The target is a CMP/dCMP-type deaminase domain-containing protein from unclassified Deltaproteobacteria.

Target sequence: MKNTTEGFMKIAIAEARKGLNKGNRPFGSVIVRDGKVVARAHSTAFSGHDVTAHAELSAIKKCFRTAKTRDLKGCAIYATGEPCLMCSASIAWANLSELFIAADHTDVPASMQPARKRPGKVTYKEIFREFGSKIKVTKGVLREEVIKLYQEFVKKQA

Starting binder sequence: NSEDLSESERQAIFDDLLAEAQENIAWVIAEARAAGSEKLAEKLADFVIDEFFGIFDDLLPDDDEGFKAFYNLLKDFANSQ

Predicted structure:
Amino acid sequence: MKNTTEGFMKIAIAEARKGLNKGNRPFGSVIVRDGKVVARAHSTAFSGHDVTAHAELSAIKKCFRTAKTRDLKGCAIYATGEPCLMCSASIAWANLSELFIAADHTDVPASMQPARKRPGKVTYKEIFREFGSKIKVTKGVLREEVIKLYQEFVKKQA
Amino acid sequence: NSEDLSESERQAIFDDLLAEAQENIAWVIAEARAAGSEKLAEKLADFVIDEFFGIFDDLLPDDDEGFKAFYNLLKDFANSQ
Repeated sequence: MKNTTEGFMKIAIAEARKGLNKGNRPFGSVIVRDGKVVARAHSTAFSGHDVTAHAELSAIKKCFRTAKTRDLKGCAIYATGEPCLMCSASIAWANLSELFIAADHTDVPASMQPARKRPGKVTYKEIFREFGSKIKVTKGVLREEVIKLYQEFVKKQA
Repeated sequence: NSEDLSESERQAIFDDLLAEAQENIAWVIAEARAAGSEKLAEKLADFVIDEFFGIFDDLLPDDDEGFKAFYNLLKDFANSQ
């Protein structure tokens, strides 16, 4: 159980690294059903010129195509970073049952964050509350490994 | 780098990015409305606009008037949806 949770997060981290090697911010995500990976994705916002191409949303869209349904009840999503407003809404809309997070927003270096005039931080908790989501959230899964990956990104930017 | 681009090349890149931003804005608004939340549609549109500026900062006008004009263009588009 614990090794399985970390195992899936390692896959999400490997996705994040693939995105990093393509010039994107290192965010990765994995969706799991019945102990099997059913989708994996990384951010392609920079490399694909698509500001909505976040890891979580991309993985969810892949599941919609494969399962031919927009209801992912029983699935768990593993995200290397705390989901943004858009991805949190998508997680709630998809009815995912569990969310595992490695690093939270306070772990993100300033150089990985949007420029000035950012809107107020709307948390995933506020979004899930608005939709009445019963999703179970587990934080801190391999947090230090993701922080190291953020440091690699910052070094490449320097 | 952006300083090596001709004016016409910079304009072409800008036009492509503007079109993609508008598509992203329209998409998130439609998804929020399908989920029954007009209030969320507005917040998601604002998020997409801010994300666009965060990712493509190099290609945006670097003066306050140019920045405001482009931001208002995207906001007006969002409001028209």

All structures and binding effects described here are computed predictions, not measurements.

## Variant 1

In this model, Glu20 to Leu with Ala32 to Ile appears to leave the binder worse at binding than the starting design, our first reference. Both positions lie in the binder's first helix, where Glu20 grazes the target's His49 and Asp50, and Ala32 grazes its Trp93. The variant has no reliably predicted pose, and such light contacts do little to explain why. Neither edit is kept.

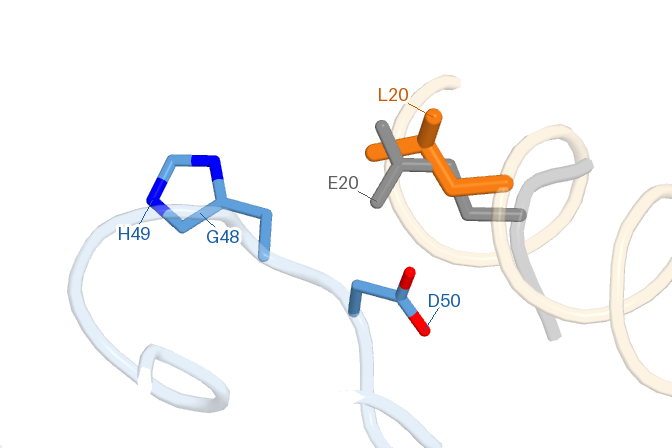
Glu20 to Leu, overlaid on the earlier pose near the target's His49 and Asp50, with the old side chain gray, the new one orange and target residues blue. In every panel, a dashed line is a polar contact in that particular model; a bond that most other predictions lack is treated as absent in the text.

## Variant 2

The variant with Leu44 to Ile, Phe47 to Tyr and Gly54 to Tyr, all in the second helix, looks like an improvement in predicted binding. Ile44 keeps the target's Leu85 and Met86 but gives up Trp93. Tyr47 keeps the target's His54, Cys84 and Met86 but gives up Leu85.

Gly54 only brushed the target's Pro114, whereas Tyr54 lies against its Arg25, Phe46, Met112, Gln113 and Pro114 and hydrogen-bonds to the backbone of Ser111. Elsewhere, the binder's Asn24, Ile25 and Tyr71 gain contacts with the target's Lys61, Val51 and Arg118, respectively. Filling empty space with a ring plausibly helps, although no edit is isolated. This variant becomes the reference.

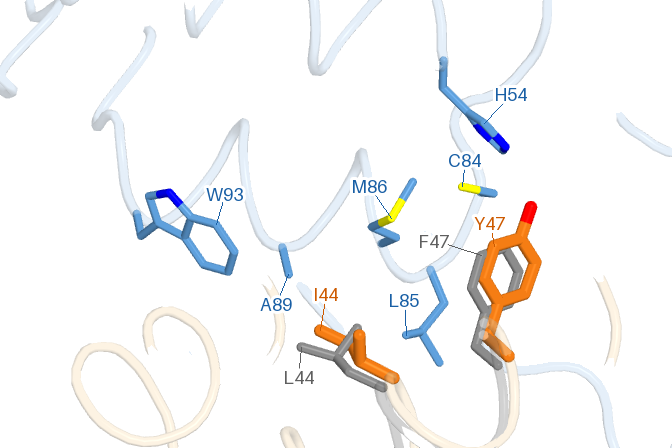
Phe47 to Tyr and Leu44 to Ile, with the target's His54, Cys84, Leu85, Met86 and Trp93.

## Variant 3

Phe56 to Tyr is predicted to be unfavorable for binding. In the reference, this second-helix ring rests on the target's His49. With a hydroxyl added, the binder can no longer be placed with confidence. The old contact does not explain the decline, and the reference stands.

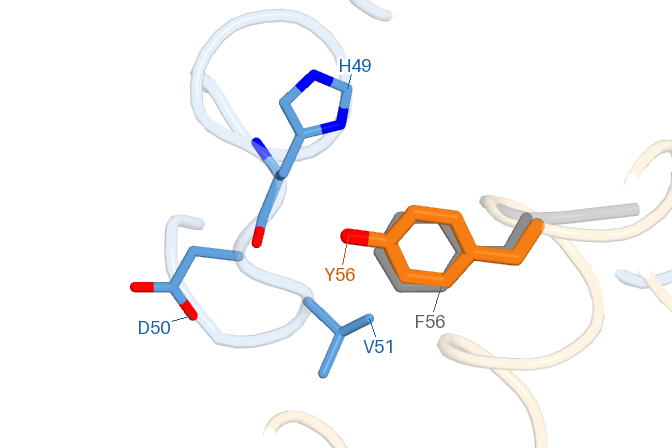
Phe56 to Tyr, beside the target's His49, Asp50 and Val51.

## Variant 4

Per the model, Ile25 to Arg with Asp50 to Ala probably impairs recognition of the target severely. The binder's Ile25, in the first helix, touches the target's Val51. Its Asp50, in the second, meets the target's Pro114 and forms a salt bridge with Arg118. No dependable pose remains. Putting a charge into a nonpolar contact could be costly, as could deleting half of an ion pair. Both edits are dropped.

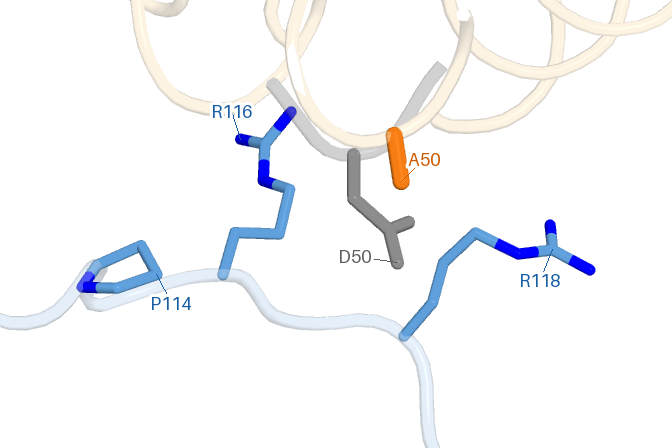
Asp50 to Ala, near the target's Pro114, Arg116 and Arg118.

## Variant 5

Carrying Asp50 to Tyr and Tyr54 to Lys, the binder probably binds far more weakly than the reference. Its placement becomes uncertain. Tyrosine lacks the charge that paired with the target's Arg118, and lysine lacks the flat ring that lay against its Phe46 and Pro114. Together the edits also bring positive charge toward an arginine-rich surface, which may repel it. The reference is unchanged.

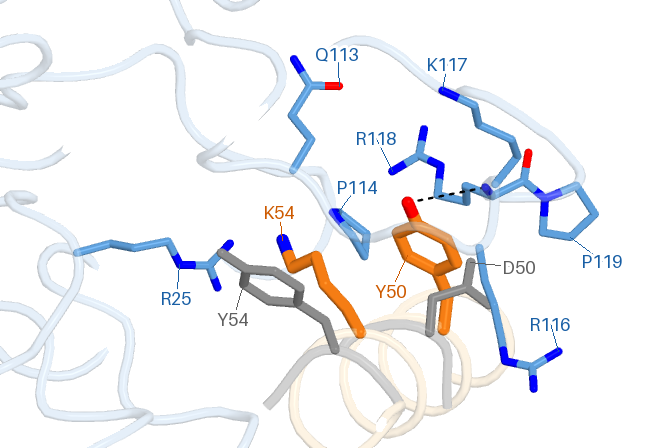
Tyr54 to Lys and Asp50 to Tyr, with the target's Arg25, Pro114 and Arg118.

## Variant 6

With Val28 to Glu and Ser37 to Arg, predicted affinity decreases sharply. Val28, in the first helix, contacts the target's Met86, while Ser37, in the following loop, hydrogen-bonds to its Glu130. Arginine might seem a natural partner for that glutamate, but no credible complex emerges. Burying Glu28 against methionine could outweigh any such benefit, though the effects cannot be separated. Neither edit survives.

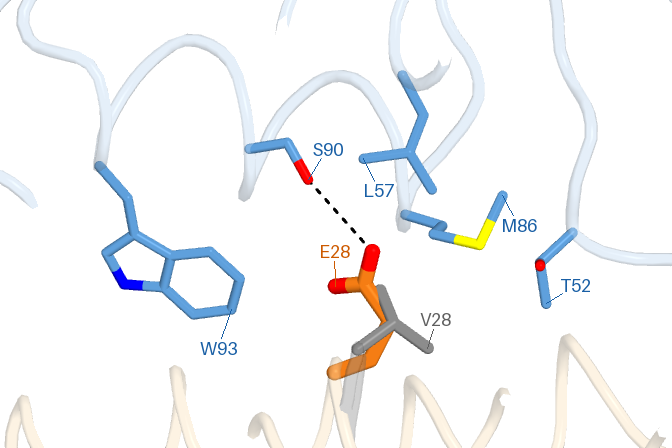
Val28 to Glu, among the target's Leu57, Met86 and Trp93.

## Variant 7

In this model, Trp27 to Lys, Lys43 to Glu and Tyr54 to Arg appear to leave the binder much worse at binding. Trp27, in the first helix, covers the target's Leu57 and Lys61. Lys43, in the second, only skims its Leu85 and Val122. The variant's pose is unresolved, perhaps because two broad aromatic surfaces give way to flexible cations near the target's Lys61 and Arg25. We keep the reference.

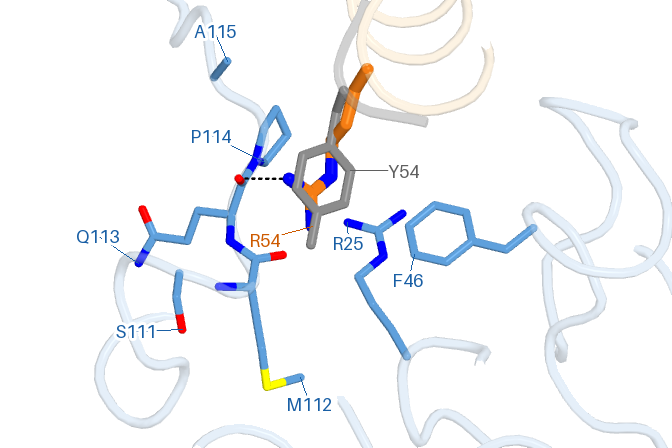
Tyr54 to Arg, with the target's Arg25, Phe46, Ser111 and Pro114.

## Variant 8

The variant with Phe53 to Leu and Phe56 to Tyr looks like a large improvement in predicted binding. Position 53, in the second helix, makes no lasting target contact with either side chain. Phe56 rested on the target's His49, while Tyr56 only brushes its Ala45, His49, Asp50 and Val51. The binder's Tyr71 also loses its contact with the target's Arg118.

These contacts do not explain the gain. Phe56 to Tyr alone scored as a setback against this same reference, so Leu53 makes the difference in this pairing, possibly through packing within the binder. Whether it would help alone is unknown. Both edits enter the new reference.

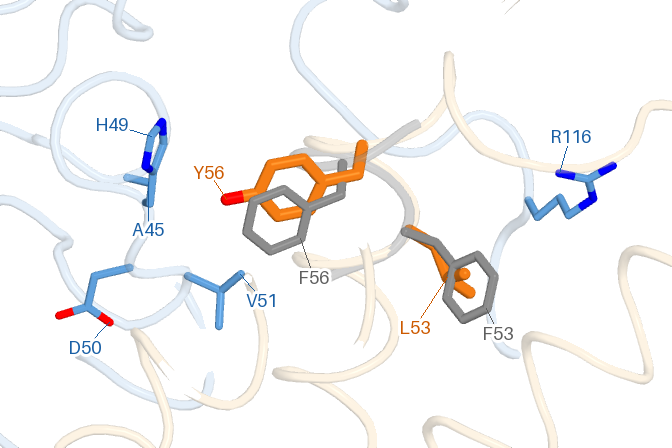
Phe56 to Tyr and Phe53 to Leu, with the target's Ala45, His49, Val51 and Arg116.

## Variant 9

Asn24 to His, Leu40 to Lys and Glu51 to Pro are together predicted to be strongly unfavorable for binding. Asn24, in the first helix, hydrogen-bonds to the target's Asp50 and Lys61. In the second helix, Leu40 sits against the target's Ala89 and Phe131, and Glu51 forms a salt bridge with its Arg25. The model finds no trustworthy pose. Histidine changes the hydrogen-bond geometry, lysine charges a greasy contact, and proline removes an acid while tending to break helices. Any could be responsible, and all are discarded.

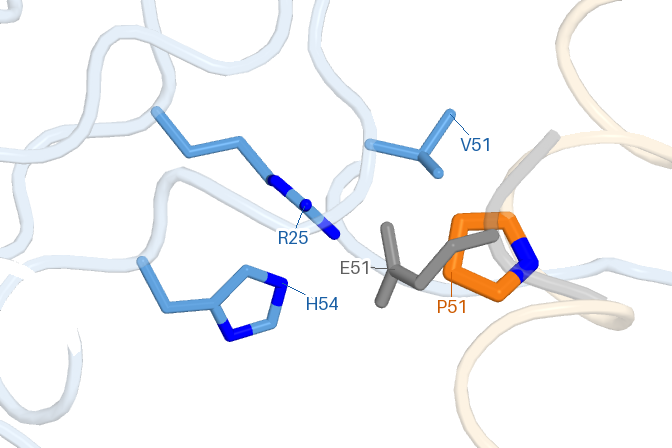
Glu51 to Pro, overlaid on the earlier pose near the target's Arg25, Val51 and His54.

## Variant 10

Per the model, Trp27 to Leu with Glu51 to Asn probably impairs recognition greatly. Trp27 spans the target's Leu57, Lys61 and Phe64, a stretch that the smaller leucine may cover poorly. Asparagine is polar but neutral, so it cannot reproduce the salt bridge to the target's Arg25. The binding mode becomes doubtful, and the reference holds.

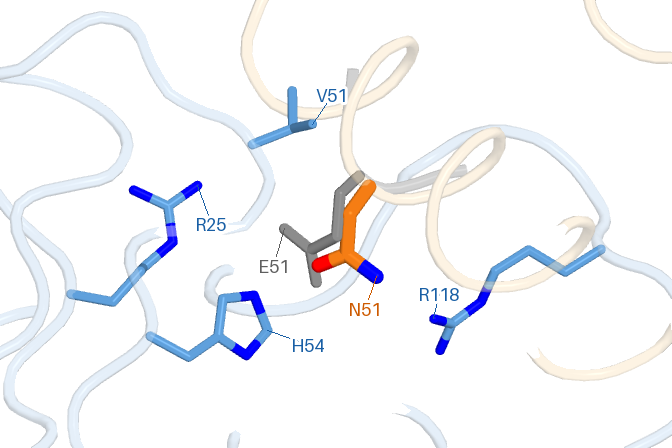
Glu51 to Asn, beside the target's Arg25, Val51 and His54.

## Variant 11

Carrying Glu20 to Gln and Asp57 to Glu, the binder probably binds about as well as the reference. Glu20 lay against the target's His49, while Gln20 lightly touches Gly48 and His49. In the second helix, Asp57 grazed the target's Arg116, and Glu57 has no steady partner. The binder's Glu51 gains contact with the target's Val51. These small shifts seem peripheral, and the edits are not adopted.

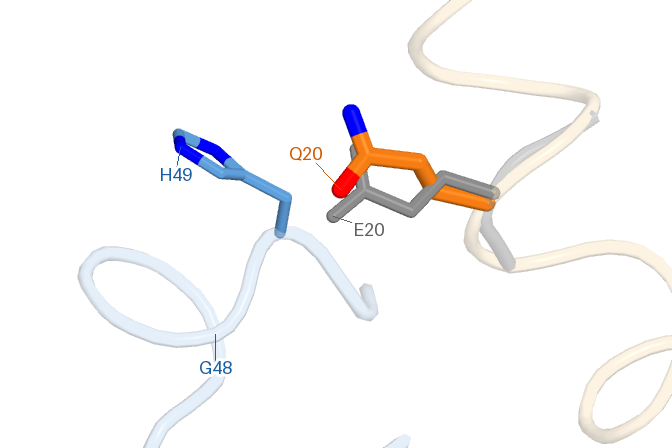
Glu20 to Gln, next to the target's Gly48 and His49.

## Variant 12

With Leu60 to Tyr and Phe67 to Tyr, predicted affinity falls steeply. Leu60, in the loop after the second helix, just reaches the target's Arg116, and Phe67, in the third helix, leans on it. The variant cannot be positioned reliably. Added bulk and hydroxyls might disturb the binder's own packing, but the contacts leave the cause open. Both edits are set aside.

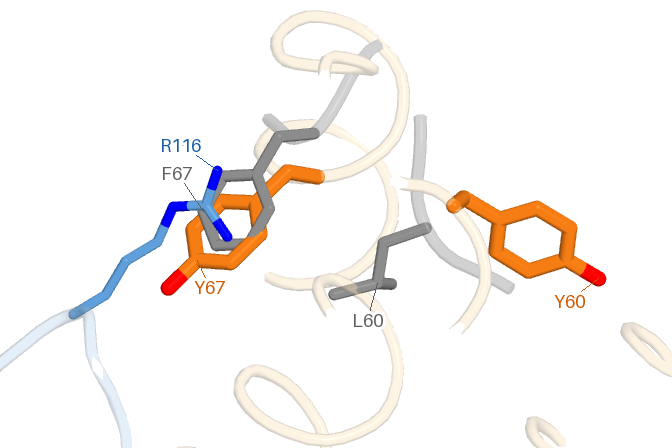
Phe67 to Tyr and Leu60 to Tyr, overlaid on the earlier pose by the target's Arg116.

## Variant 13

In this model, Ala35 to Val with Glu51 to Asp appears to leave the binder far worse at binding. No convincing pose is found. Ala35, in the first helix, sits against the target's Trp93, where branched valine may not fit. Aspartate keeps the charge of Glu51 but is one carbon shorter and may fall short of the target's Arg25. Even conservative edits can be costly, and these are not retained.

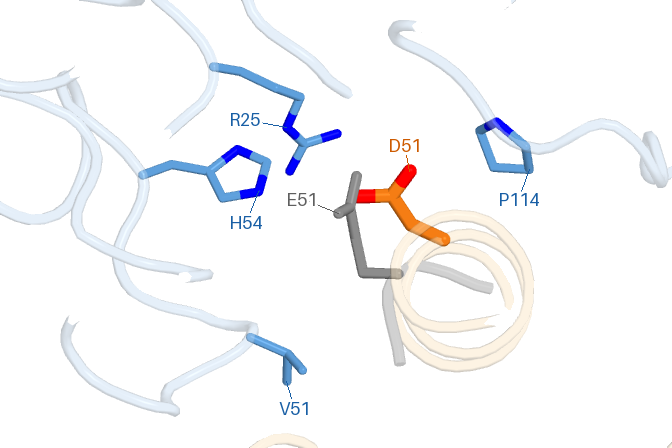
Glu51 to Asp, overlaid on the earlier pose near the target's Arg25, His54 and Pro114.

## Variant 14

The variant with Glu20 to Asn, Asp50 to Asn and Tyr54 to Lys looks like a long step backward in predicted binding. Position 20 shortens beside the target's His49, position 50 loses the charge that paired with its Arg118, and position 54 loses the ring that lay along its Ser111 to Pro114. The pose is again uncertain. The shared loss of acid and ring may explain the resemblance to variant 5. The reference stays.

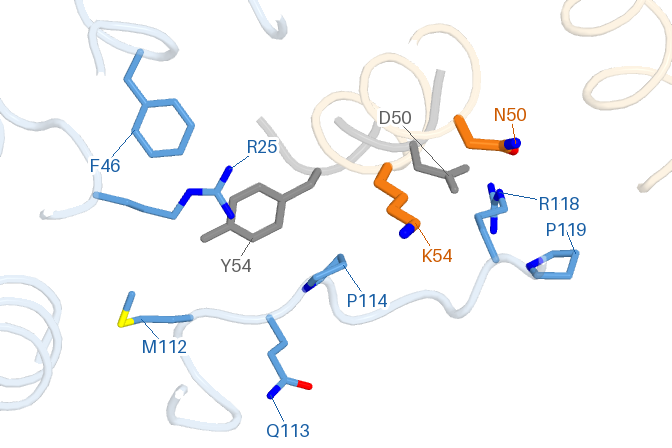
Tyr54 to Lys and Asp50 to Asn, with the target's Arg25, Phe46, Pro114 and Arg118.

## Variant 15

Glu20 to Gln, on its own, is predicted to be neutral for binding. Contact with the target's His49 lightens, and the binder's Ala32 slips off the target's Trp93. As variant 11 also suggests, the charge at position 20 seems dispensable. The reference keeps Glu20.

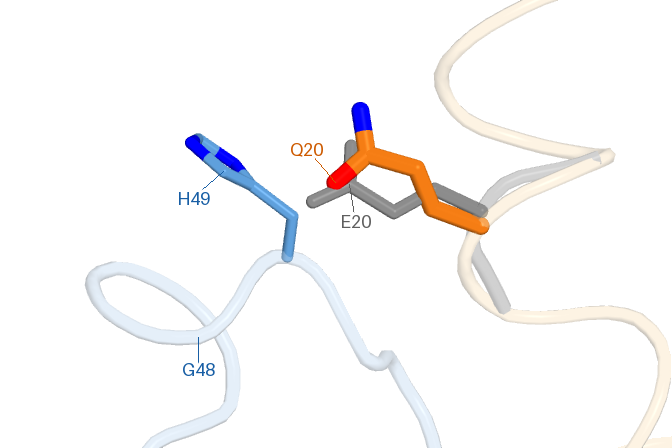
Glu20 to Gln alone, beside the target's Gly48 and His49.

## Variant 16

Per the model, Ala32 to Arg, Asp46 to Asn and Tyr54 to Arg probably impair recognition severely. Ala32 fits against the target's Trp93. Asp46, in the second helix, holds the target's Arg118 through a salt bridge and a backbone hydrogen bond. No well-defined complex is predicted. Crowding at Trp93, the lost acid and a cation replacing the Tyr54 ring could each contribute. None is carried forward.

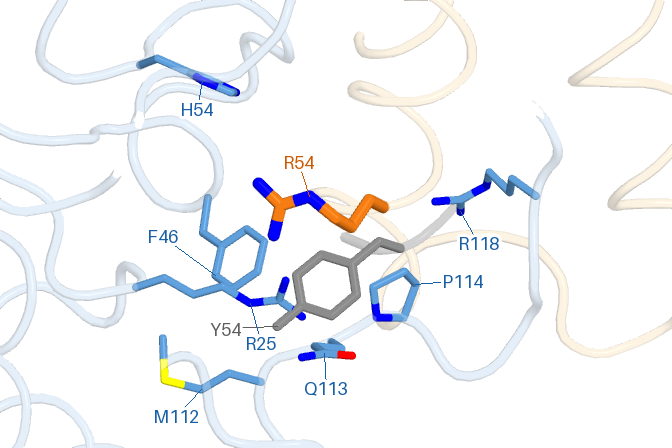
Tyr54 to Arg, among the target's Arg25, Phe46, Met112 and Pro114.

## Variant 17

Carrying Tyr54 to Ser, the binder probably binds much more weakly than the reference. The model cannot settle on a pose. Serine retains a hydroxyl, but is likely too short to reach the target's Ser111 backbone or cover its Arg25, Phe46 and Pro114. This single edit isolates the importance of Tyr54. It also suggests that losing the ring, even without added charge, could account for the lysine and arginine variants. Tyr54 stays.

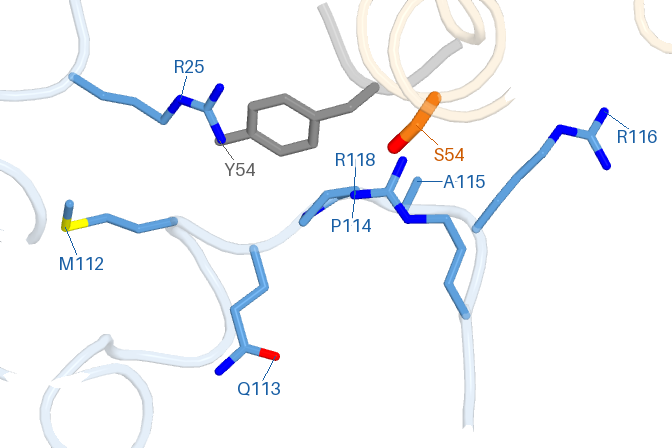
Tyr54 to Ser, with the target's Arg25, Met112, Gln113 and Pro114.

## Variant 18

With Ile55 to Gln, predicted affinity increases. Ile55, in the second helix, made nonpolar contacts with the target's Ala45, Phe46 and Val51. Gln55 keeps Phe46 and Val51 and hydrogen-bonds to the backbone of Ala45. The binder's Ile25 and Asp50 gain contacts with the target's Thr52 and Pro114, respectively, while its Asp46 loses the backbone hydrogen bond with Arg118. Glutamine probably suits this spot because its stem preserves packing while its amide finds a polar partner. This variant becomes the reference.

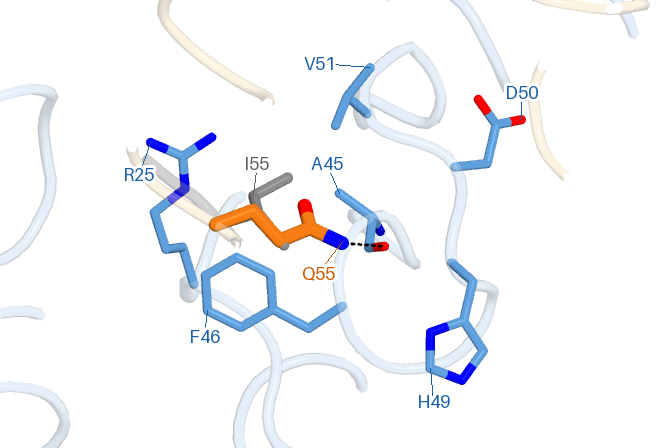
Ile55 to Gln, with the target's Ala45, Phe46 and Val51.

## The best design and its interface

Variant 18 is the best design overall, with a confidently modelled interface and far better predicted binding than the start. It carries Leu44 to Ile, Phe47 to Tyr, Phe53 to Leu, Gly54 to Tyr, Ile55 to Gln and Phe56 to Tyr.

Final binder sequence: NSEDLSESERQAIFDDLLAEAQENIAWVIAEARAAGSEKLAEKIADYVIDEFLYQYDDLLPDDDEGFKAFYNLLKDFANSQ

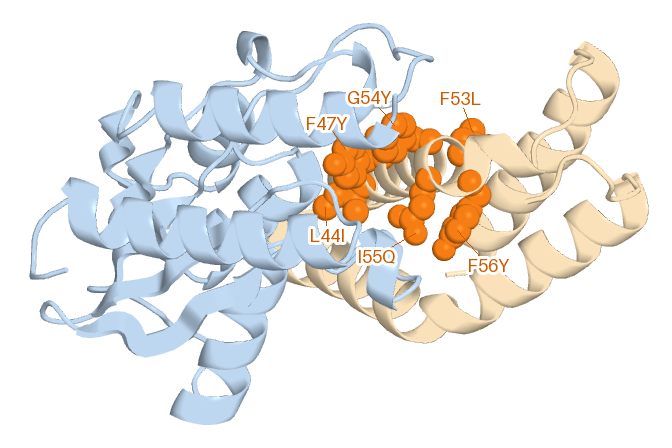
The whole final complex, with the target pale blue, the binder pale orange and side chains that differ from the start as orange spheres.

The predictions favor a second helix that combines aromatic, polar and acidic side chains. The clearest preferences, each isolated by a single edit, are for Tyr54, which lies against the target's Arg25, Phe46 and Ser111 to Pro114, and Gln55, which bonds to the target's Ala45 backbone. Leu53 and Tyr56 are favored as a pair.

Evidence from combined edits is less direct. It favors acids at binder positions 46 and 50 for the target's Arg118, and glutamate at 51 for its Arg25. It also supports nonpolar or aromatic side chains at binder positions 25, 28, 40, 44 and 47, facing the target's Val51, Met86, Leu85 and Phe131. The binder's Trp27 provides broad coverage, its Asn24 a hydrogen bond, and its Ala32 and Ala35 a close fit to the target's Trp93. Position 20 accepts glutamate or glutamine.

The predictions disfavor replacing Tyr54 with a small or positively charged residue and, more tentatively, neutralizing or shortening the arginine-binding acids, charging the nonpolar contacts, or adding bulk against the target's Trp93.